Sequence changes in a minibinder against a Trichoderma SSCRP protein

The target, an SSCRP protein from Trichoderma: MRFSEIFTFVACLATTAMAGADDKTPKASPSVYVCEHVGFGGLCRHLGAPLDSCQNVPADLNHKLSAVRPNLAAGVCRFYDDFNCQGNSFISTYPGVSDIVSIHPAFNDKIISFKCTGI

The starting binder, a 72-residue minibinder: GNGDDSDEEARMTGEEKLVFRQNYIIIRRFLAAGDKKSAIEILTQAIYITKATGKFPKKVREMEAWLRRVKQ

The two are predicted to dock like this:
């Protein structure tokens, strides 16, 4: 293909020929959506949240988070102010906390790790 | 429920109903496990979020009554 147009058609048919695949794929993986600013503004990222496994926030987001949102598959998530799920913590479920500054002021820019345990 | 239960619930979107149902299940599981602290934490958050919408005052009153019972 001189441009990606033909490969896109074929690749889309290969991948999107699984239009029914969304109906047959597993539910969305547990994850937490995190953002720098209240109201889910600023730099945002989807972080994987394998159940019952402590996750450390990536270094470029450490001490910056003001909003967190577990997805439904994550269920109950606990957010900690130290690495490796140590220290003080709060729990949250979908739709999460859009304003950590107001709701959990001791945790604004303090979240370093989290663990989700499902429903 | 009273005569306004159906009217308030009818205004809920499918997503809002799902969130209330999931939080209910989570709170009941914490209570069944004897973890009242976590149940209170989630129920308090659900009350706060629901109150902030201004949309479901009856649901807020129901959850506040439940919170009082759990704290006993």
């Amino acid at each position: 293909m001189r441009f990606s147009e033909i490969f896109t058609f074929v690749a889309c048919l290969a991948t999107t020929a699984m239009a029914g695949a969304d109906d047959k794929t597993p539910k969305a993986s547990p994850s937490v959506y995190v953002c720098e600013h209240v109201g889910f503004g600023g730099l945002c990222r989807h972080l994987g949240a394998p159940l019952d496994s402590c996750q450390n926030v990536p270094a470029d987001l450490n001490h910056k988070l003001s909003a967190v949102r577990p997805n439904l598959a994550a269920g109950v998530c606990r957010f900690y102010d130290d690495f490796n799920c140590q220290g003080n913590s709060f729990i949250s479920t979908y739709p999460g906390v859009s304003d950590i500054v107001s709701i959990h002021p001791a945790f604004n820019d303090k979240i370093i790790s989290f663990k989700c345990t499902g429903i | 429920g009273n005569g306004d239960d159906s009217d308030e619930e009818a205004r809920m979107t499918g997503e809002e109903k799902l969130v209330f149902r999931q939080n209910y299940i989570i709170i009941r599981r914490f209570l069944a496990a004897g973890d009242k602290k976590s149940a209170i934490e989630i129920l308090t958050q659900a009350i706060y979020i629901t109150k902030a919408t201004g949309k479901f005052p009856k649901k807020v009153r129901e959850m506040e009554a439940w919170l009082r019972r759990v704290k006993q």

The site centers on a target strand carrying Phe90, Ile91 and Ser92, and the loop that continues through Thr93, Tyr94 and Pro95. Around these lie the target's hydrophobic Leu72, Val76, Ile103 and C-terminal Ile119. The binder's second helix faces Val76, Thr93, Tyr94 and Ile119, while its third runs along the strand and reaches Pro95 and Ile103.

All structures and effects on binding here are computed, and none has been tested by experiment. Each mutant is compared with the parent sequence, the best design up to that point, and its changes are carried forward only if it ranks better.

1. I42M ranks worse. On the binder's third helix, Ile42 rests against target Ile91 and Ser92. Methionine keeps Ile91 but trades Ser92 for Thr93. A long, flexible side chain may fit this strand less well than a compact, branched one.

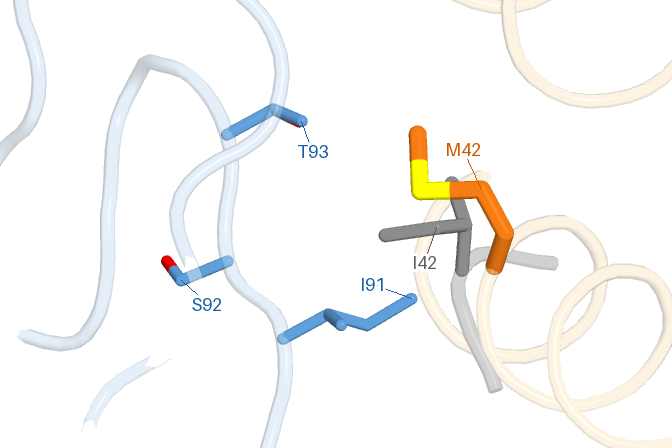
I42M, with the old side chain in gray, the new one in orange, and target Ile91, Ser92 and Thr93 in blue. Each close-up shows one of several predicted models, with close polar atoms joined by dashes; the description keeps to bonds found in a majority of the models.

2. L18F is predicted to bind more weakly. Leu18, on the binder's second helix, only grazes target Leu72, whereas phenylalanine lies against both Leu72 and Ala21 of the target. However, the binder moves and its Ile49 leaves target Pro95, so the ring may gain local contact at the expense of the overall fit.

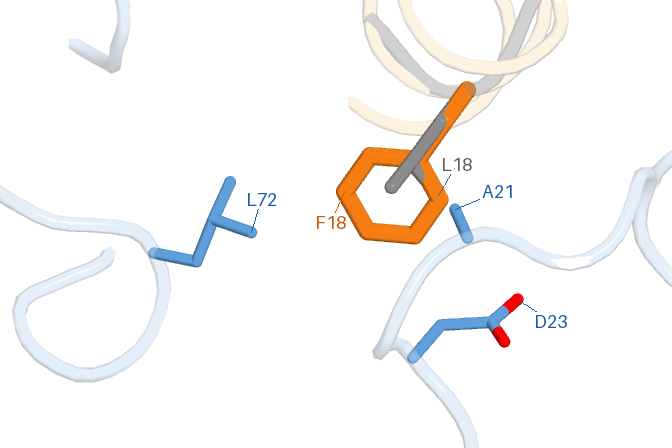
L18F near target Ala21, Asp23 and Leu72, with the old binder superimposed on the new pose.

3. F30M/Q45I ranks far worse. Binder Phe30 covers target Val76 and Ile91, while methionine hardly reaches Ile91. On the third helix, isoleucine meets target His104 but cannot replace the hydrogen bond from binder Gln45 to the backbone of target Ile91. The binder shifts, and its Ile49 loses target Pro95. Either the lost aromatic packing or the lost polar bond could be responsible.

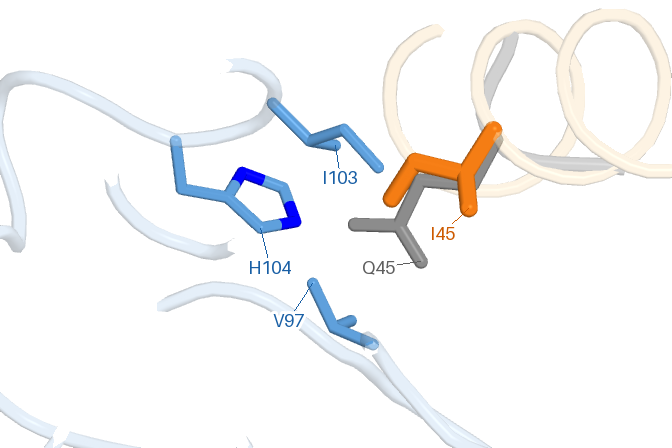
Q45I with target Val97, Ile103 and His104, the old binder overlaid on the new pose.

4. With E41G, predicted affinity is lower. Glu41, on the binder's third helix, lies against target Phe90 and Ile91 and hydrogen-bonds to the Ile91 backbone. Glycine makes no lasting contact, and the binder repositions. Removing the side chain probably loosens the hold on the strand, and glycine also tends to destabilize helices.

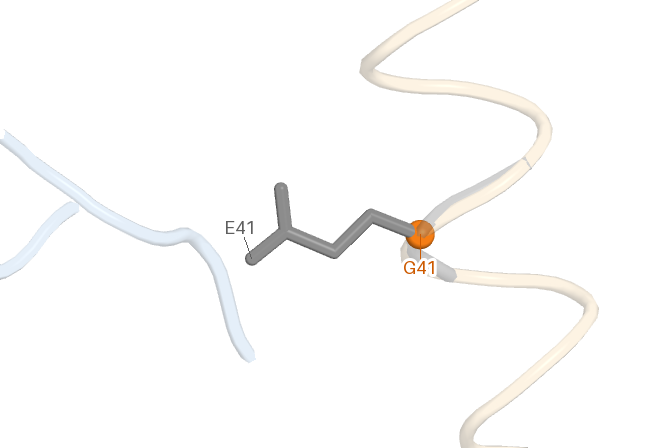
E41G, with the old binder overlaid on the new pose and no target residue near enough to draw.

5. I42V ranks about the same, so the parent sequence keeps isoleucine. Valine holds target Ile91 but gives up Ser92 as the pose adjusts. Since methionine also loses Ser92, that contact alone is unlikely to explain its poorer result. The branched shape that valine and isoleucine share may matter more.

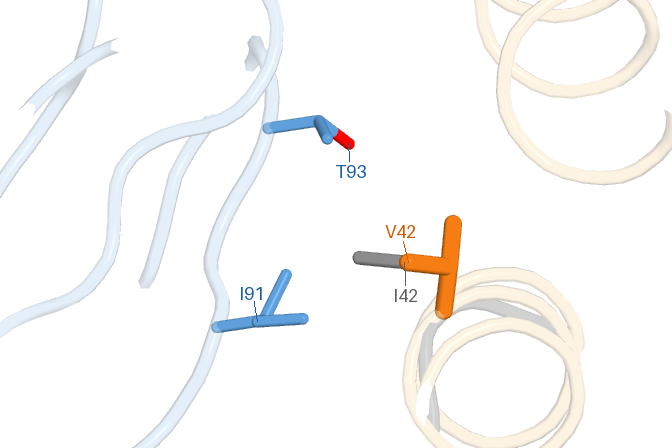
I42V beside target Ile91 and Thr93, with the old binder superimposed on the new pose.

6. L18P/S38T is predicted to bind much more weakly. Proline loses the faint contact of binder Leu18 with target Leu72. On the third helix, threonine settles against target Ile91, where serine only brushes Arg78 and Ile91. In the altered pose, binder Gln22 gains target Leu72 and binder Ile42 loses target Ser92. Proline is the likelier culprit because it interrupts helical hydrogen bonding, but neither change is tested alone.

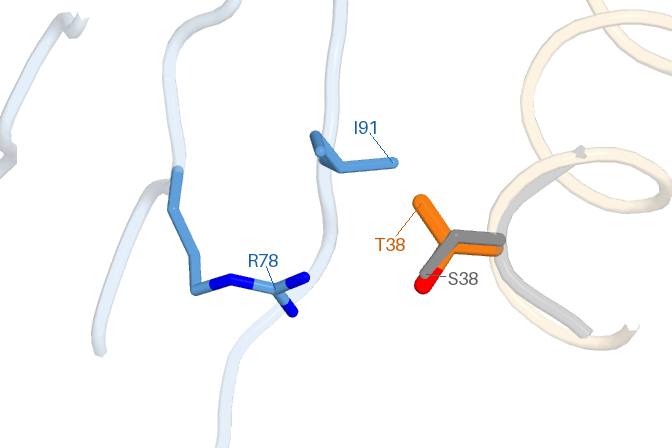
S38T near target Arg78 and Ile91, with the old binder overlaid on the new pose.

7. E15M/E41T ranks better and becomes the parent sequence. On the second helix, methionine gives up the hydrogen bond from binder Glu15 to target Tyr94 but lies against both Tyr94 and Leu72, a plausible match for this hydrophobic patch. Binder Thr41 keeps target Ile91, without glutamate's backbone bond or its contact with Phe90. Elsewhere, binder Asn23 gains a hydrogen bond to the backbone of target Tyr94, and binder Ile42 reaches target Thr93. The credit belongs to the pair.

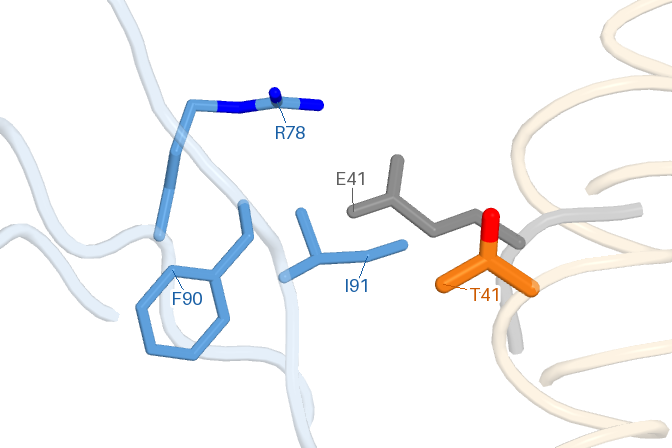
E41T with target Arg78, Phe90 and Ile91.

8. R29K leaves predicted affinity essentially unchanged and is not kept. Arg29, on the binder's second helix, leans on target Ile119 and hydrogen-bonds to its backbone. Lysine does both despite a shift in pose, as one might expect from another long, positively charged side chain.

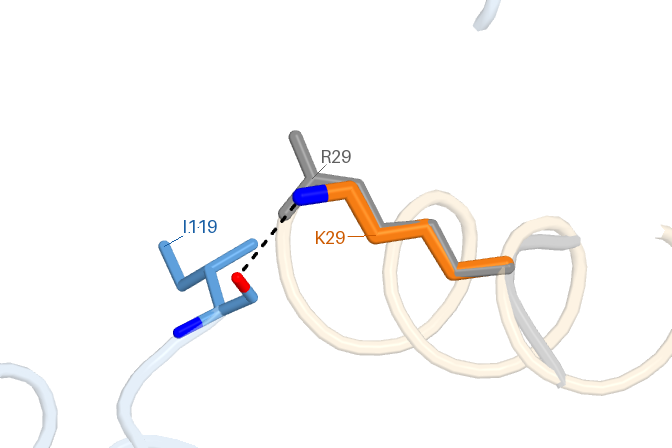
R29K beside target Ile119, with the old binder superimposed on the new pose.

9. Predicted affinity is lower for T41S/Q45R. Serine lacks threonine's methyl group and scarcely meets target Ile91. In the current parent sequence, binder Gln45 hydrogen-bonds to target Ser92 and Thr93, whereas arginine bonds to the backbone of target Gly96. The binder moves, separating its Asn23 from the target's Tyr94 backbone, its Ile26 from Thr93 and its Ile42 from Ser92. Both changes plausibly loosen the center of the interface.

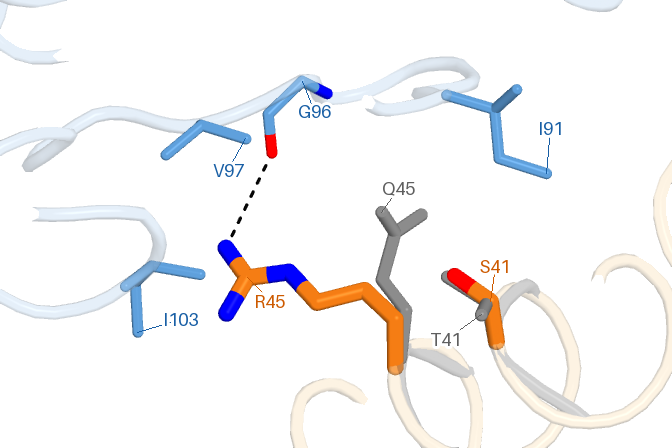
T41S/Q45R with target Ile91, Gly96, Val97 and Ile103, the old binder overlaid on the new pose.

10. V19I ranks far worse. Valine and isoleucine both sit against target Tyr94 from the second helix, but with isoleucine the binder is displaced and its Met15 loses that ring. The space may be too tight for an extra carbon, although the contacts do not fully explain so large a penalty.

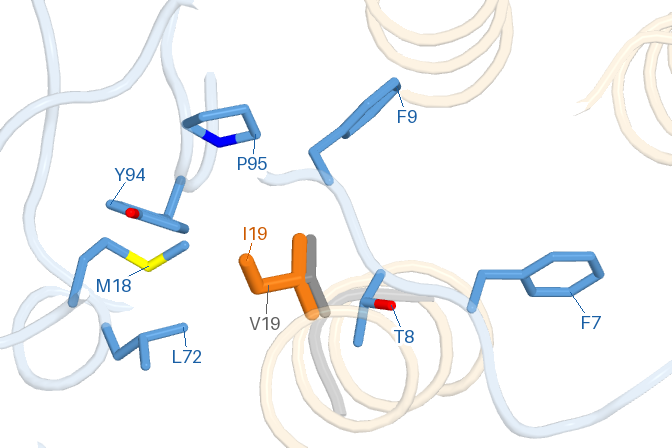
V19I among target residues including Leu72, Tyr94 and Pro95, with the old binder superimposed on the new pose.

11. The N23Y mutant is predicted to bind more weakly. From the second helix, binder Asn23 hydrogen-bonds to target Thr93 and the Tyr94 backbone. Tyrosine rests on Thr93 and makes neither bond. As the pose changes, binder Ile42 loses target Ser92 and Thr93, and binder Gln45 loses its bond to Ser92. This loop seems to prefer a small polar partner to a bulky ring.

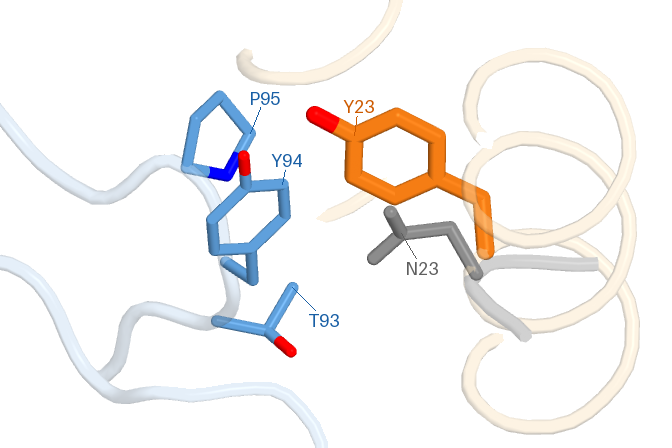
N23Y with target Thr93, Tyr94 and Pro95.

12. I25Y/T41F has much lower predicted affinity. On the second helix, tyrosine makes fuller contact with target Ile119 than binder Ile25 does, and binder Phe41 spreads beyond target Ile91 to Phe90 and His104. Yet the binder shifts and its Ile42 loses target Thr93. One or both rings may keep the helices from seating well, despite touching more of the target.

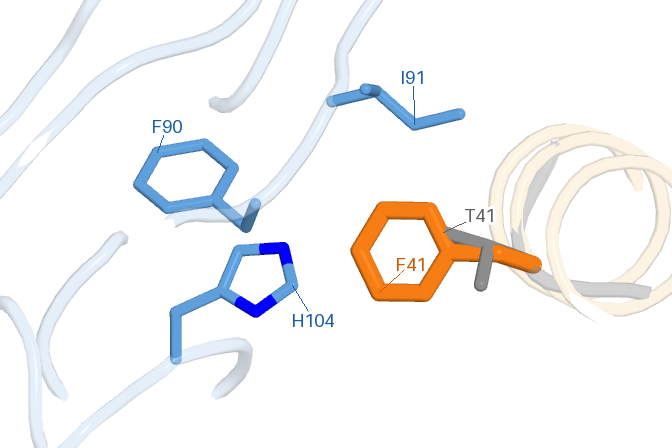
T41F with target Phe90, Ile91 and His104, the old binder overlaid on the new pose.

13. I26T ranks far worse. Ile26, on the binder's second helix, nestles among target Val76, Thr93 and Ile119, while the smaller, more polar threonine only skims Val76. Binder Met15 and Asn23 also lose their interactions with target Tyr94, and binder Ile42 loses target Thr93. Hydrophobic bulk here appears to support the surrounding contacts.

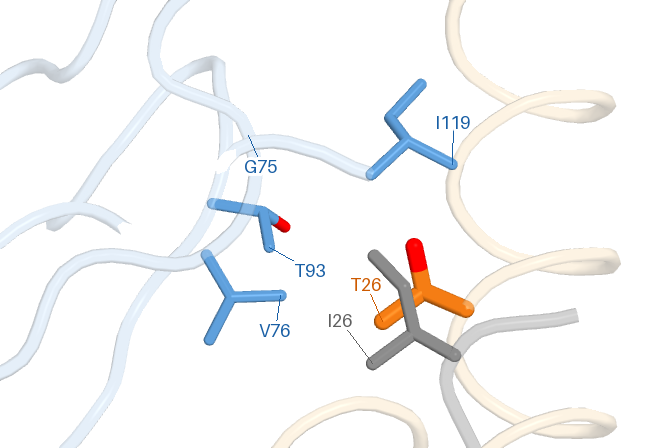
I26T with target Gly75, Val76, Thr93 and Ile119.

14. Y48F lowers predicted affinity. Tyr48, on the binder's third helix, lies against target Ile103, but phenylalanine finds no stable partner. The binder moves, and its Asn23 loses the bond to the backbone of target Tyr94. Only a hydroxyl is removed, which suggests that it helps position the ring, though it has no evident hydrogen bond to the target in this parent sequence.

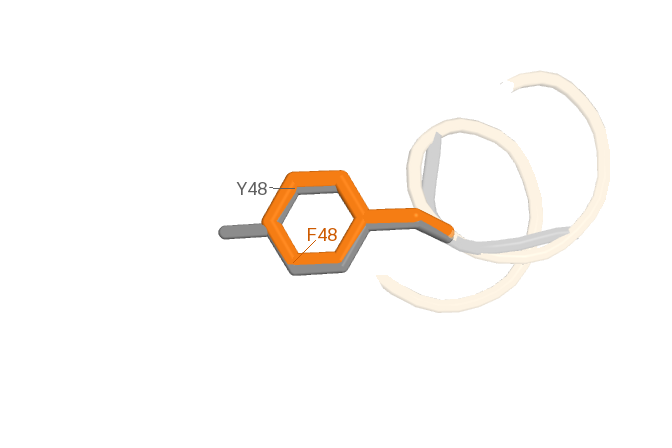
Y48F, with the old binder superimposed on the new pose and no target residue close enough to show.

15. Q22M is predicted to bind far more weakly. On the second helix, binder Gln22 touches target Leu72 and Ile119 and hydrogen-bonds to the Leu72 backbone. Methionine preserves the packing but not the bond. In the resulting pose, binder Leu18 leaves target Leu72, and binder Met15 and Asn23 lose their hold on target Tyr94. A polar tip at this position probably helps keep the helix in register.

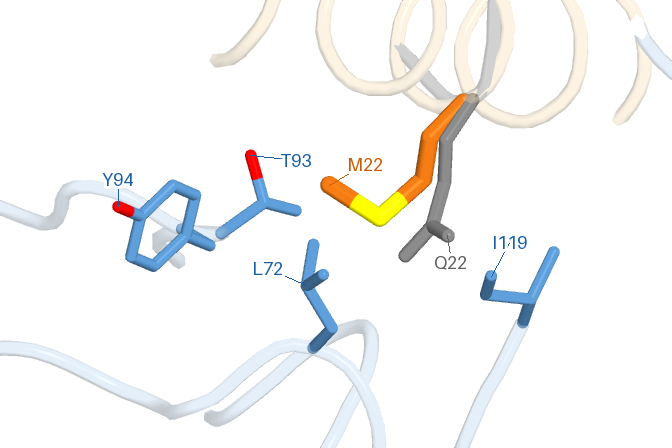
Q22M with target Leu72, Thr93, Tyr94 and Ile119, the old binder overlaid on the new pose.

16. T41L ranks far worse. Leucine contacts target Ile91 as threonine does, but the binder is displaced. Its Asn23 loses the target's Tyr94 backbone, its Ile26 loses Ile119 and its Ile42 loses Thr93. A bulky hydrophobic residue seems to fit poorly here, which is consistent with the mutant carrying T41F.

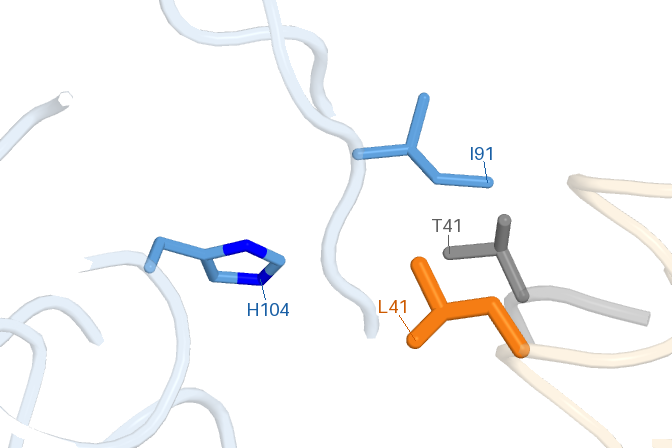
T41L with target Ile91 and His104.

17. With R29M, predicted affinity is higher, and the change joins the parent sequence. Methionine stays against target Ile119 without the backbone hydrogen bond that arginine and lysine make. The binder resettles so that its Gln45 touches target Val97 and bonds to His104, and its Tyr48 bonds to target Asp99, although its Ile42 loses target Thr93. Releasing the polar tether to Ile119 may let the third helix engage more fully.

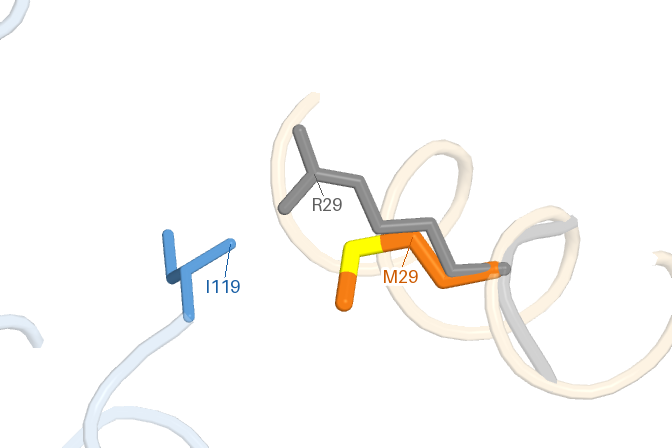
R29M beside target Ile119, with the old binder superimposed on the new pose.

18. Q22R is predicted to bind more tightly and is carried forward. Arginine gives up glutamine's contact with target Ile119 and its bond to the Leu72 backbone, instead lying along Leu72 and hydrogen-bonding to target Thr93. The pose adjusts: binder Ile42 regains Thr93, while binder Asn23 loses its bond to that residue, binder Ile26 loses contact with it, and binder Phe30 leaves target Val76. Set beside Q22M, this suggests that position 22 needs a hydrogen bond to the target, though the partner can vary.

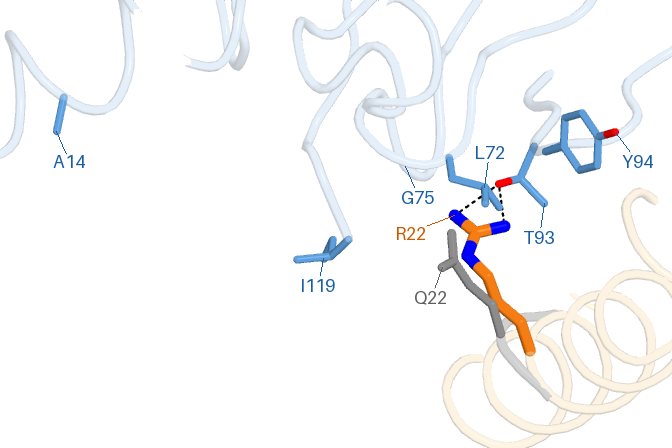
Q22R among target residues including Leu72, Thr93, Tyr94 and Ile119.

The best design of the series carries E15M/Q22R/R29M/E41T and ranks far better than the start, with a confidently predicted interface.

Its sequence is: GNGDDSDEEARMTGMEKLVFRRNYIIIRMFLAAGDKKSAITILTQAIYITKATGKFPKKVREMEAWLRRVKQ

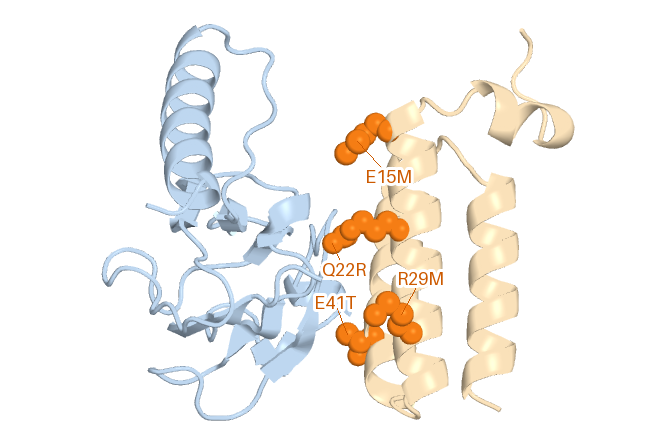
The whole final complex, with the target in pale blue, the binder in pale orange and the side chains of E15M/Q22R/R29M/E41T as orange spheres.

The predictions favor a binder that lays closely fitted hydrophobic side chains over this target's strand and loop. On the second helix, binder Met15 meets target Leu72, Val19 meets target Tyr94, Ile26 meets target Val76 and Phe30 meets target Ile91. Position 19 appears to need a small side chain and position 26 a fully hydrophobic one, while at 29 methionine is preferred to either positive residue. On the third helix, compact branched residues suit target Ile91, with threonine at binder position 41 and isoleucine or valine at 42, and binder Ile49 covers target Pro95.

They also favor polar groups at particular places within that packing. Binder Arg22 bonds to target Thr93, binder Asn23 to the backbone of target Tyr94, binder Gln45 to target Ser92, His104 and the Ile91 backbone, and binder Tyr48 to target Asp99. The models argue against stripping hydrogen-bonding groups from these positions, adding bulk at 18, 19 or 23, placing large hydrophobic residues at 41, and putting glycine or proline into the interface helices. A side chain that touches more of the target often ranks worse when its neighbors lose their contacts, so each change is best judged by how both helices sit afterward.